# Mutating a minibinder against a RelE/ParE family toxin

The target was a toxin-antitoxin system toxin of the RelE/ParE family, from Rhizobiaceae.

Target sequence: MKYTVRLSVAAQRDIDALVDYLVVHAGEPVAQAYIDRLQTFLKGFQSFPKRGTVRSEIRDGLRIVGFERSLSIAFTVKGETVYILRVMSGGQELRLYDE

Starting binder: SKARIVSIEENSKYEEPNENGSIGAYAVYAIYEDEDDEDEDGDEPALAAIINIYEIDGKLYYEIPPFSFQWDIEDLVEEEKEFIESKGFEPLEN

Predicted structure:
């Protein structure tokens, strides 16, 4: 069985900001390699959607999984669709709680 | 989980300082050991940190950007500092 993966507008904006940050601080080759690995990881949700830690105390059905110990990916699984809600650096994880 | 640095690469050296004044960057790659991994996935290097370097008034400085990418590997920071300081860079202090 194969799940559909959808990114929220916020998650897409998170990724765009990450790309801009990496290009400025690490240069385009390093940024591109990092983003390619992230995209491959996100595609993995198609086959393995129920990853990470369930955090229902924050939001019903919320899951959080790490990528390379540098990002936290917030998502939910509803039916056969994975909704990627946010892609956050380590320091931004607390903002899900405040909203 | 435990992490160890496997390479530190000078991947960017700019002809002109960038928009932040940086003259280049080093990329730090590390391997993370998972509690439950027993290595089916292997040890793939991850980008663990970036060291930005600067030249100001003829002196060389570095900065390791805020922890947007380092919340799990703070204990590697001292090794990163030793590396870059051995090349003659001083911390960029504010």
């Amino acid at each position: 069985m194969k799940y559909t993966v959808r990114l929220s507008v916020a998650a897409q904006r998170d990724i765009d900001a990450l790309v801009d940050y990496l290009v400025v601080h690490a240069g385009e080759p390093v940024a591109q390699a990092y983003i390619d690995r992230l995209q491959t990881f996100l595609k993995g949700f198609q086959s393995f959607p129920k990853r990470g830690t369930v955090r229902s105390e924050i939001r019903d059905g919320l899951r959080i999984v790490g990528f390379e110990r540098s990002l936290s990916i917030a998502f939910t699984v509803k039916g056969e669709t994975v909704y990627i809600l946010r892609v956050m650096s380590g320091g931004q994880e607390l903002r899900l709680y405040d909203e | 989980s435990k992490a160890r640095i496997v390479s530190i690469e000078e991947n960017s050296k700019y002809e002109e300082p960038n928009e932040n004044g940086s003259i280049g960057a080093y990329a730090v790659y590390a391997i993370y050991e998972d509690e439950d991994d027993e290595d089916e996935d292997g040890d793939e290097p991850a980008l663990a940190a970036i060291i930005n370097i600067y030249e100001i008034d003829g002196k060389l400085y570095y900065e390791i950007p805020p922890f947007s990418f380092q919340w799990d590997i703070e204990d590697l920071v001292e090794e990163e500092k030793e590396f870059i300081e051995s090349k003659g860079f001083e911390p960029l202090e504010n």

Every structure and binding effect described here was computed, and none was measured.

## Step 1: S12A

The binder's S12, on its first strand, hydrogen-bonded to the backbone of target A26. Changing it to alanine seemed to hurt predicted binding badly, and the variant had no reliable bound pose. Alanine lacks serine's hydroxyl, so the starting design probably depended on that bond. The start remained the reference, the best design so far.

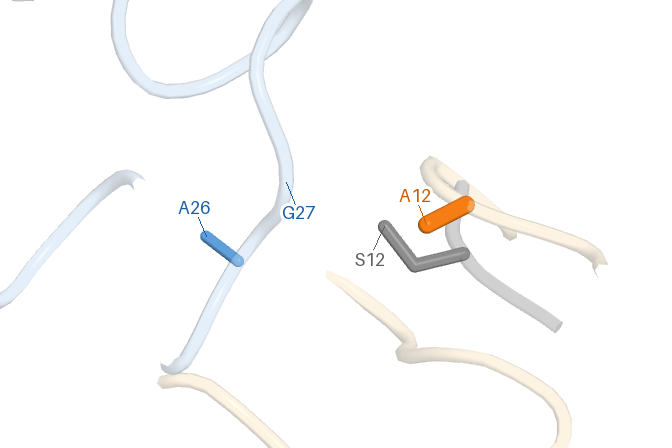
S12A beside target A26 and G27, with the old side chain in gray, the new one in orange and target residues in blue. The close-ups each come from a single predicted structure, whose polar contacts are dashed; the text counts only contacts that most of the models share.

## Step 2: E19Y, Y32W and F69Y

Binder loop residues E19 and F69 rested against target V24 and S70 respectively, while Y32, on strand 2, lay against target R69. Scoring the trio suggested much poorer binding, and it was dropped. No trustworthy complex emerged. All three side chains grew, so crowding was plausible, but no single mutation could be blamed.

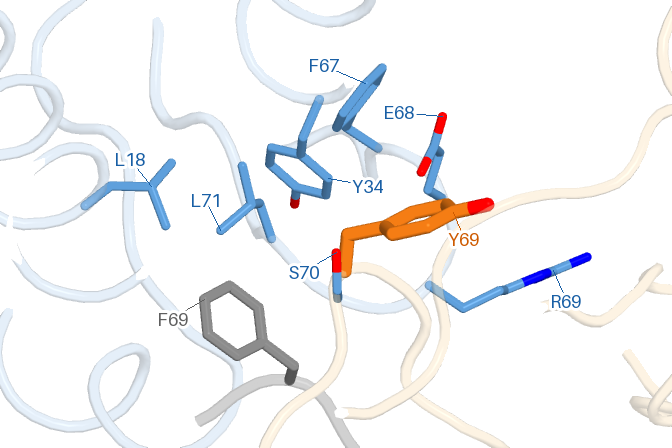
F69Y with nearby target residues, including Y34, R69 and S70.

## Step 3: L47M, P66M and W71E

On binder strand 3, L47 nestled against target V30 and Y34 and made a backbone hydrogen bond to E68. In a binder loop, P66 grazed target Y21, and W71 covered target R69, S70 and G90.

The variant was predicted to bind far more loosely than the reference, which stayed in place. Its position on the target was uncertain. Reshaping a hydrophobic contact, relaxing a proline and trading an aromatic ring for a charge could each have contributed.

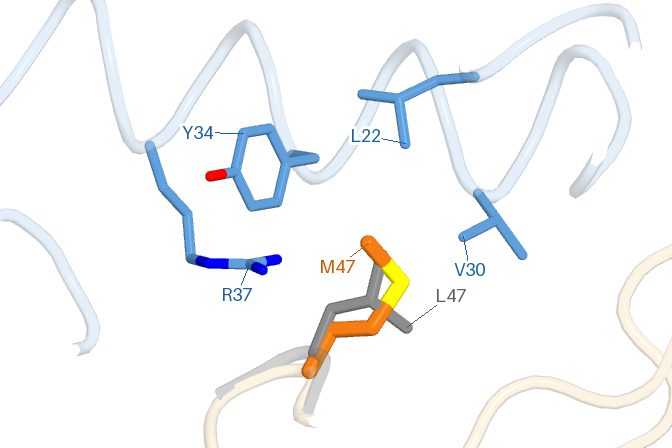
L47M among target L22, V30, Y34 and R37.

## Step 4: Y14R, P45E, A46S and N52Q

The binder's Y14, on strand 1, skimmed target V24 through G27, and loop residue P45 brushed target R37. On strand 3, A46 sat against target E68, while N52 hydrogen-bonded to both the backbone and side chain of target H25.

Predicted affinity fell far below the reference, and the set was discarded without a convincing pose. Glutamine's extra carbon may have misaligned the H25 bonds, though the other mutations were also suspects.

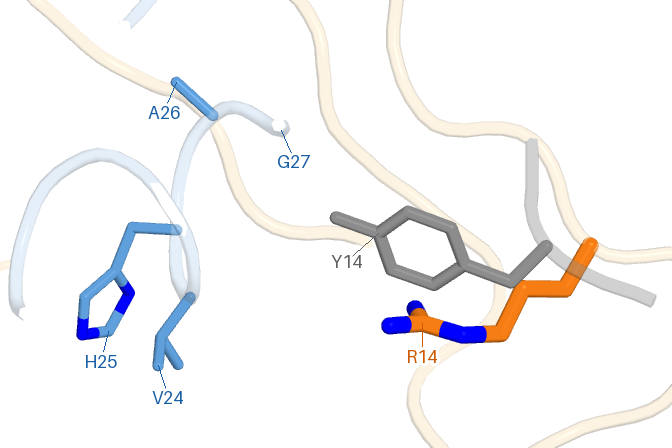
Y14R alongside target V24, H25, A26 and G27.

## Step 5: E33D

Binder loop residue E33 had no lasting contact with the target. When it was shortened to aspartate, modelled binding was essentially unaffected, and the reference was kept. D33 made no lasting contact either, and it preserved the charge. The backbone bond from binder L47 to target E68 disappeared, which suggested that this bond was dispensable.

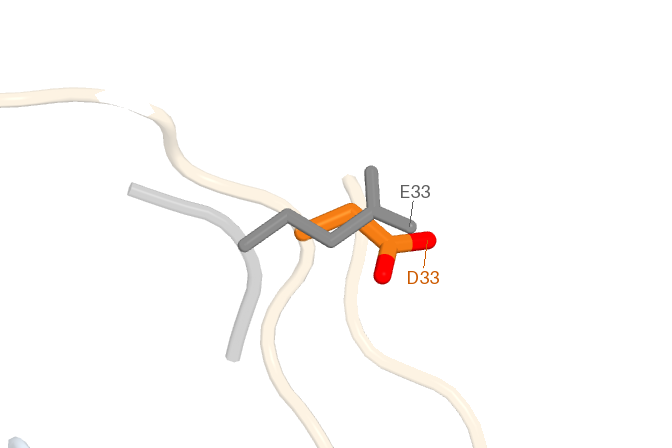
E33D, with no target residue near enough to be drawn.

## Step 6: F69Y

The binder's F69, which leaned on target S70, was now mutated alone. The change seemed to help predicted binding, and this variant became the reference.

Y69 lay against target G90 and G91. Its neighbors gained contacts too: binder F67 with target Y34, and binder S68 with target S70. Glycines leave their backbone accessible to a flat ring, and the benefit may have come from the whole loop settling differently. The loss in step 2 therefore probably involved E19Y or Y32W.

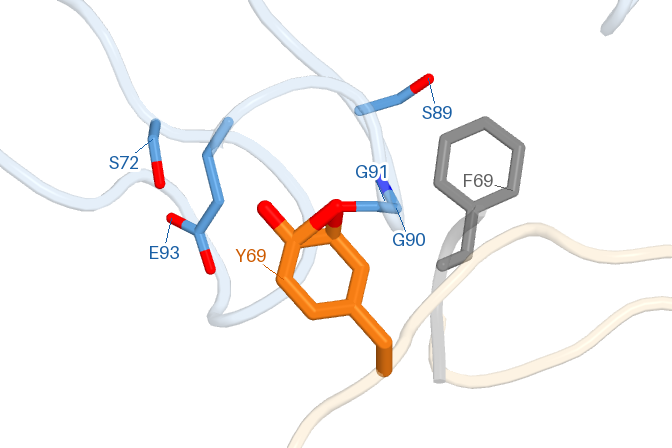
F69Y near target S72, S89, G90, G91 and E93.

## Step 7: A25S, L47K and Y69N

The binder's A25, on strand 2, touched target A26. Its L47 met target V30 and Y34, and its Y69 met the glycine pair. Scoring these mutations suggested far weaker binding, so none was kept. With no dependable pose to inspect, one possible explanation was the cost of burying lysine's charge in a hydrophobic patch.

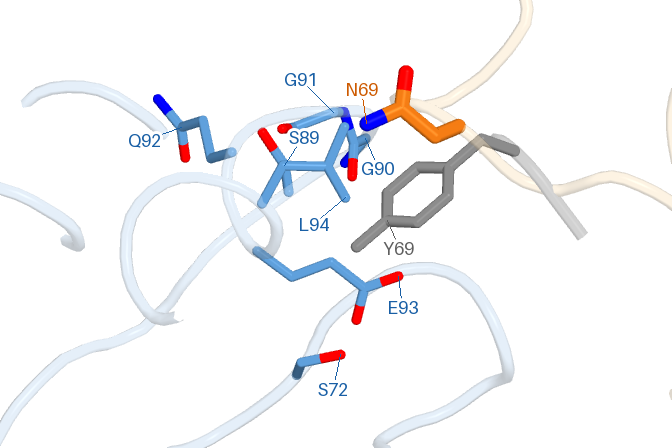
Y69N beside target S72 and the stretch from S89 to L94.

## Step 8: E40V, L47I and Q70H

Binder loop residue E40 formed a salt bridge with target R51, L47 occupied its hydrophobic patch, and loop residue Q70 touched target R69. The modelled binder was likely much looser than the reference and was set aside. It could not be placed with confidence. Isoleucine branches closer to the backbone than leucine and may have fitted poorly, but the salt bridge was removed at the same time.

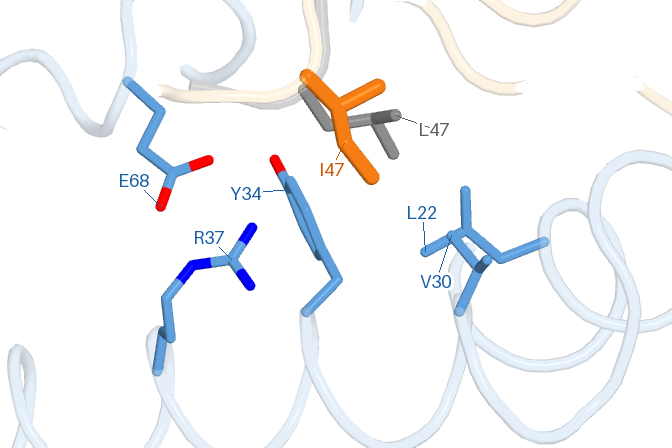
L47I among target L22, V30, Y34, R37 and E68.

## Step 9: I31E, S68G and Y69G

I31, on binder strand 2, had no persistent target contact. In the binder loop, S68 touched target S70, and Y69 lay on target G90 and G91. Here predicted binding improved, and all three mutations entered the reference.

E31 remained out of contact and G68 only grazed target R69 and S70, but G69 formed a backbone-to-backbone hydrogen bond with target R69. Glycine's flexibility may have allowed that pairing and offset the lost ring, although no mutation was tested separately.

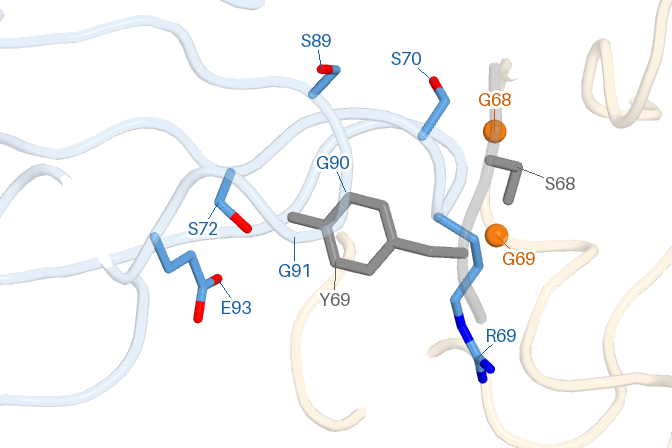
Y69G and S68G near target residues including R69, S70, G90 and G91.

## Step 10: S12Q, A25K and E40D

The binder's S12 still bonded to the backbone of target A26, its A25 lightly touched target H25 and A26, and its E40 no longer had a regular partner. These changes seemed to hurt severely in the prediction and were abandoned. No clear pose remained. Two long side chains may have been too much for the space around target A26.

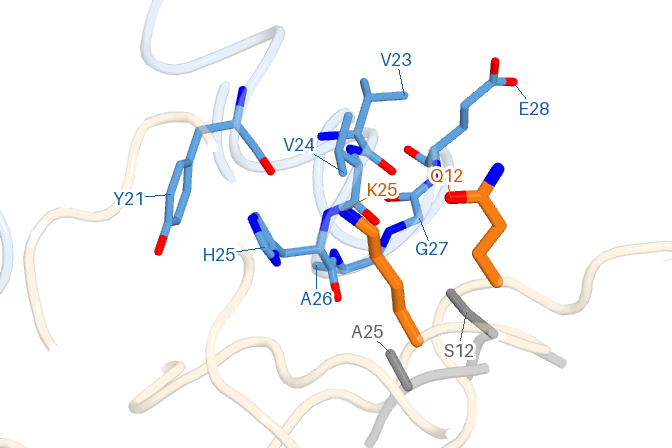
A25K and S12Q facing target Y21 and V23 through E28.

## Step 11: S1E, L47W, N52Q and P66M

All four binder residues made hydrogen bonds: the N-terminal S1 to target R69, N52 to target H25, and the backbones of L47 and P66 to target E68 and Y21. Scoring suggested a large loss of binding, leaving the reference unchanged. The new contacts were uncertain. Tryptophan may have overfilled the leucine's site at target V30 and Y34, or the hydrogen bonds may have been disrupted.

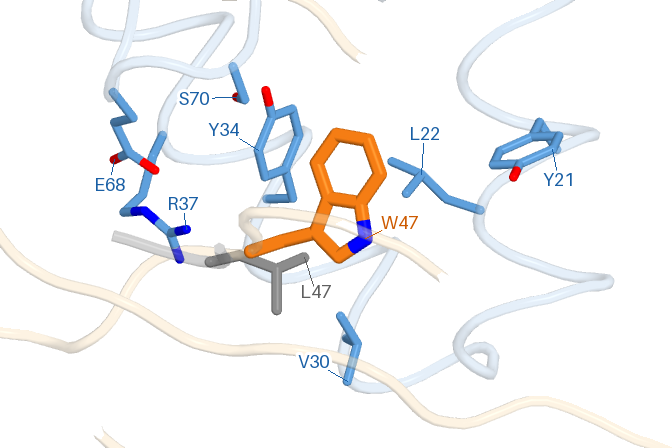
L47W with target residues including L22, V30, Y34 and E68.

## Step 12: A25Y, E40D and G68A

Binder A25 brushed target H25 and A26, binder G68 brushed target R69 and S70, and E40 had no stable contact. The variant was expected to bind far more loosely and was not retained. It lacked a credible pose. As in step 10, a large residue at position 25 may have run out of room, though alanine could also have restricted the loop.

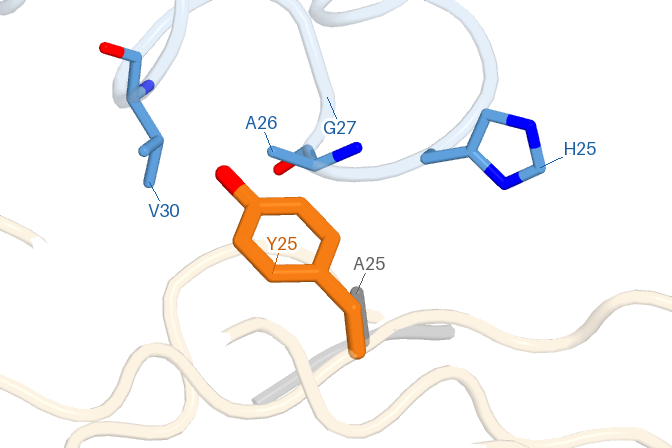
A25Y opposite target H25, A26, G27 and V30.

## Step 13: N11S

N11, on the binder's first strand, rested against target V30. With serine there, computed affinity improved, making this the new reference. S11 kept the V30 contact and added a hydrogen bond to the backbone of target A26. The shorter side chain probably placed its hydroxyl at a suitable distance from that backbone.

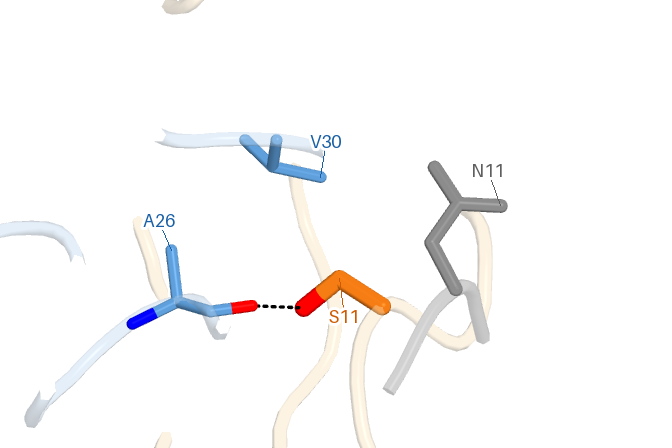
N11S next to target A26 and V30.

## Step 14: E19D, L47Q and Q70V

The binder's E19 skimmed target V24, its L47 sat against target V30 and Y34, and its Q70 now touched target G90. With these mutations, modelled binding suffered greatly, and the reference stood. No bound arrangement was reliable. Polar glutamine plausibly suited the hydrophobic patch poorly, but its effect could not be separated from the others.

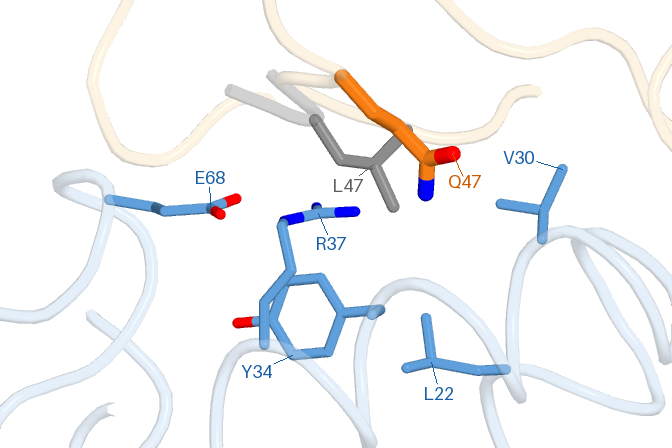
L47Q surrounded by target L22, V30, Y34, R37 and E68.

## Step 15: S11L, N52H, F67M and Q70E

Binder S11 and N52 hydrogen-bonded to target A26 and H25 respectively. In the binder loop, F67 pressed against target L22, Y34 and S70, and Q70 against target G90. The combination seemed to do heavy damage to predicted binding and was rejected. Its pose was unresolved, perhaps because two polar anchors and an aromatic contact were altered together.

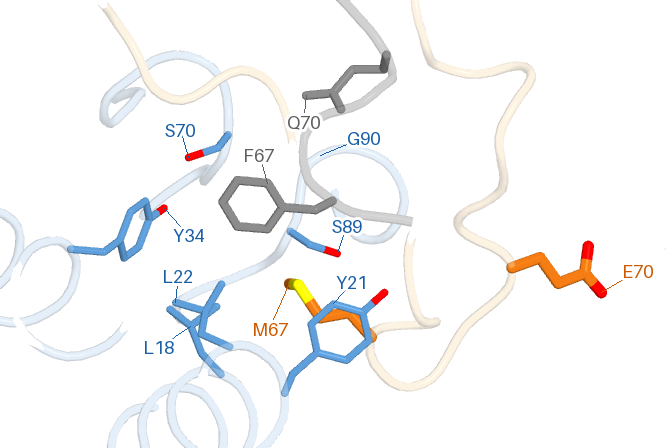
F67M and Q70E near target residues including L22, Y34, S70 and G90.

## Step 16: S11V, E44L, P65D and F67G

Binder S11 met target A26 and V30. Among the binder's loop residues, E44 grazed target R37, P65 lay against target H25, and F67 met target L22, Y34 and S70. Scoring pointed to much poorer binding, so nothing carried forward. The contacts could not be established, but losing the S11 hydroxyl and the F67 ring were plausible costs shared with step 15.

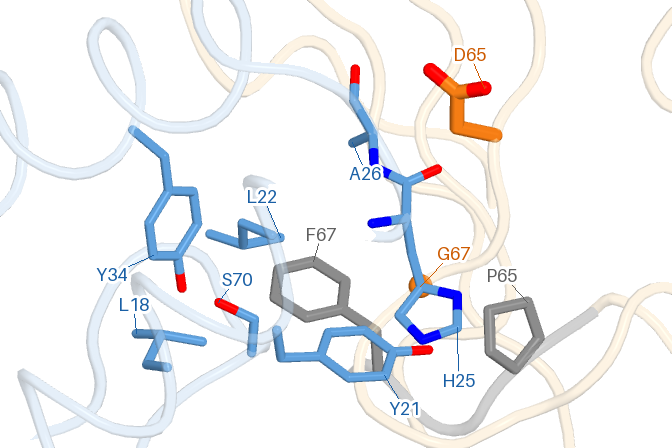
F67G and P65D with target residues including Y21, L22, H25 and Y34.

## Step 17: E19W

Binder loop residue E19 made only glancing contact with target V24. With tryptophan there, predicted affinity dropped sharply, no pose was dependable, and the reference was retained. So light a contact did not explain so large a loss. Bulk or the missing charge may have mattered, as it might have for E19Y in step 2.

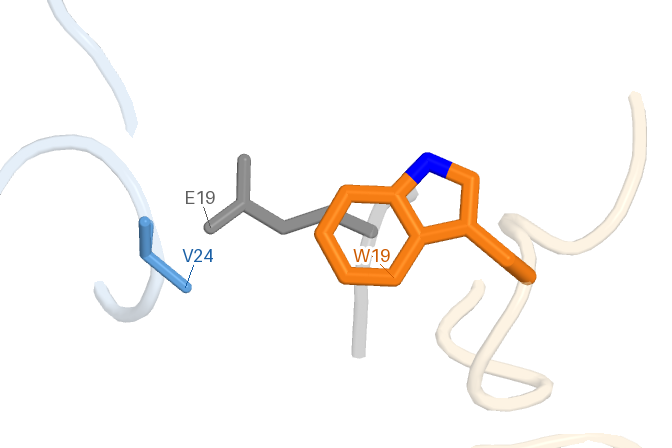
E19W beside target V24.

## Step 18: S12A, E31I, G69Y and W71P

By now binder S12 only brushed target A26 and G27. Binder E31 and G69 had no consistent contacts, and W71 leaned on target R69. For this set, predicted binding improved, and the variant became the reference.

Y69 made a backbone-to-backbone hydrogen bond with target R69 and lay against target R69 and G90, while binder A25 regained firm contact with target A26. A12 still grazed target A26 and G27, and I31 and P71 had no lasting partners. The tyrosine may have driven the gain, but it was not isolated. S12A, so costly in step 1, was probably tolerable because S11 now supplied the bond to target A26.

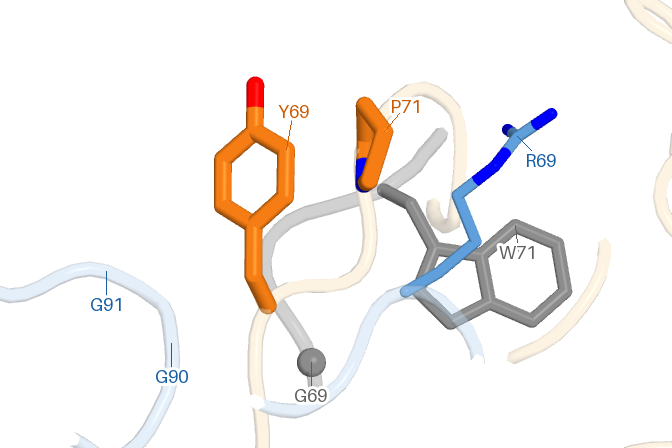
G69Y and W71P near target R69, G90 and G91.

## The resulting design

The best design overall came from step 18: SKARIVSIEESAKYEEPNENGSIGAYAVYAIYEDEDDEDEDGDEPALAAIINIYEIDGKLYYEIPPFGYQPDIEDLVEEEKEFIESKGFEPLEN

It differed from the start by N11S, S12A, S68G, F69Y and W71P. Its predicted binding was far better than the start's, and its interface was modelled with confidence.

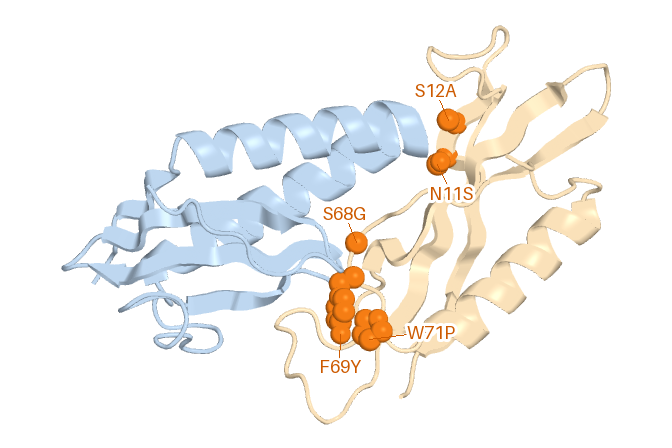
The whole final complex, with the target in pale blue, the binder in pale orange and side chains that differ from the start as orange spheres.

## What this target wants from a binder

Along target V24 to A26, the predictions favored short polar side chains that reach the backbone. Binder N18 bonded to target V24, N52 to target H25, and a serine to target A26. That serine could sit at position 11 or 12, and introducing it at 11 helped on its own.

The favored designs also covered the target's helical surface with nonpolar residues: binder L47 on target V30 and Y34, F67 on target L22 and Y34, and I50 and P65 on target H25. Small alanines at binder positions 25 and 27 completed the fit.

At the target's loops, the predictions preferred tyrosine to phenylalanine at binder position 69, though a glycine-containing loop also did well. Either could pair its backbone with target R69, which in the final design also met the ring of binder Y32 and formed a salt bridge with binder D34.

The clearest things to avoid were tryptophan at binder position 19 and leaving target A26 without a hydrogen bond. Every variant that enlarged binder A25 or replaced L47, N52 or F67 was also predicted to be far worse, but those mutations always came with others, so their individual costs remained uncertain.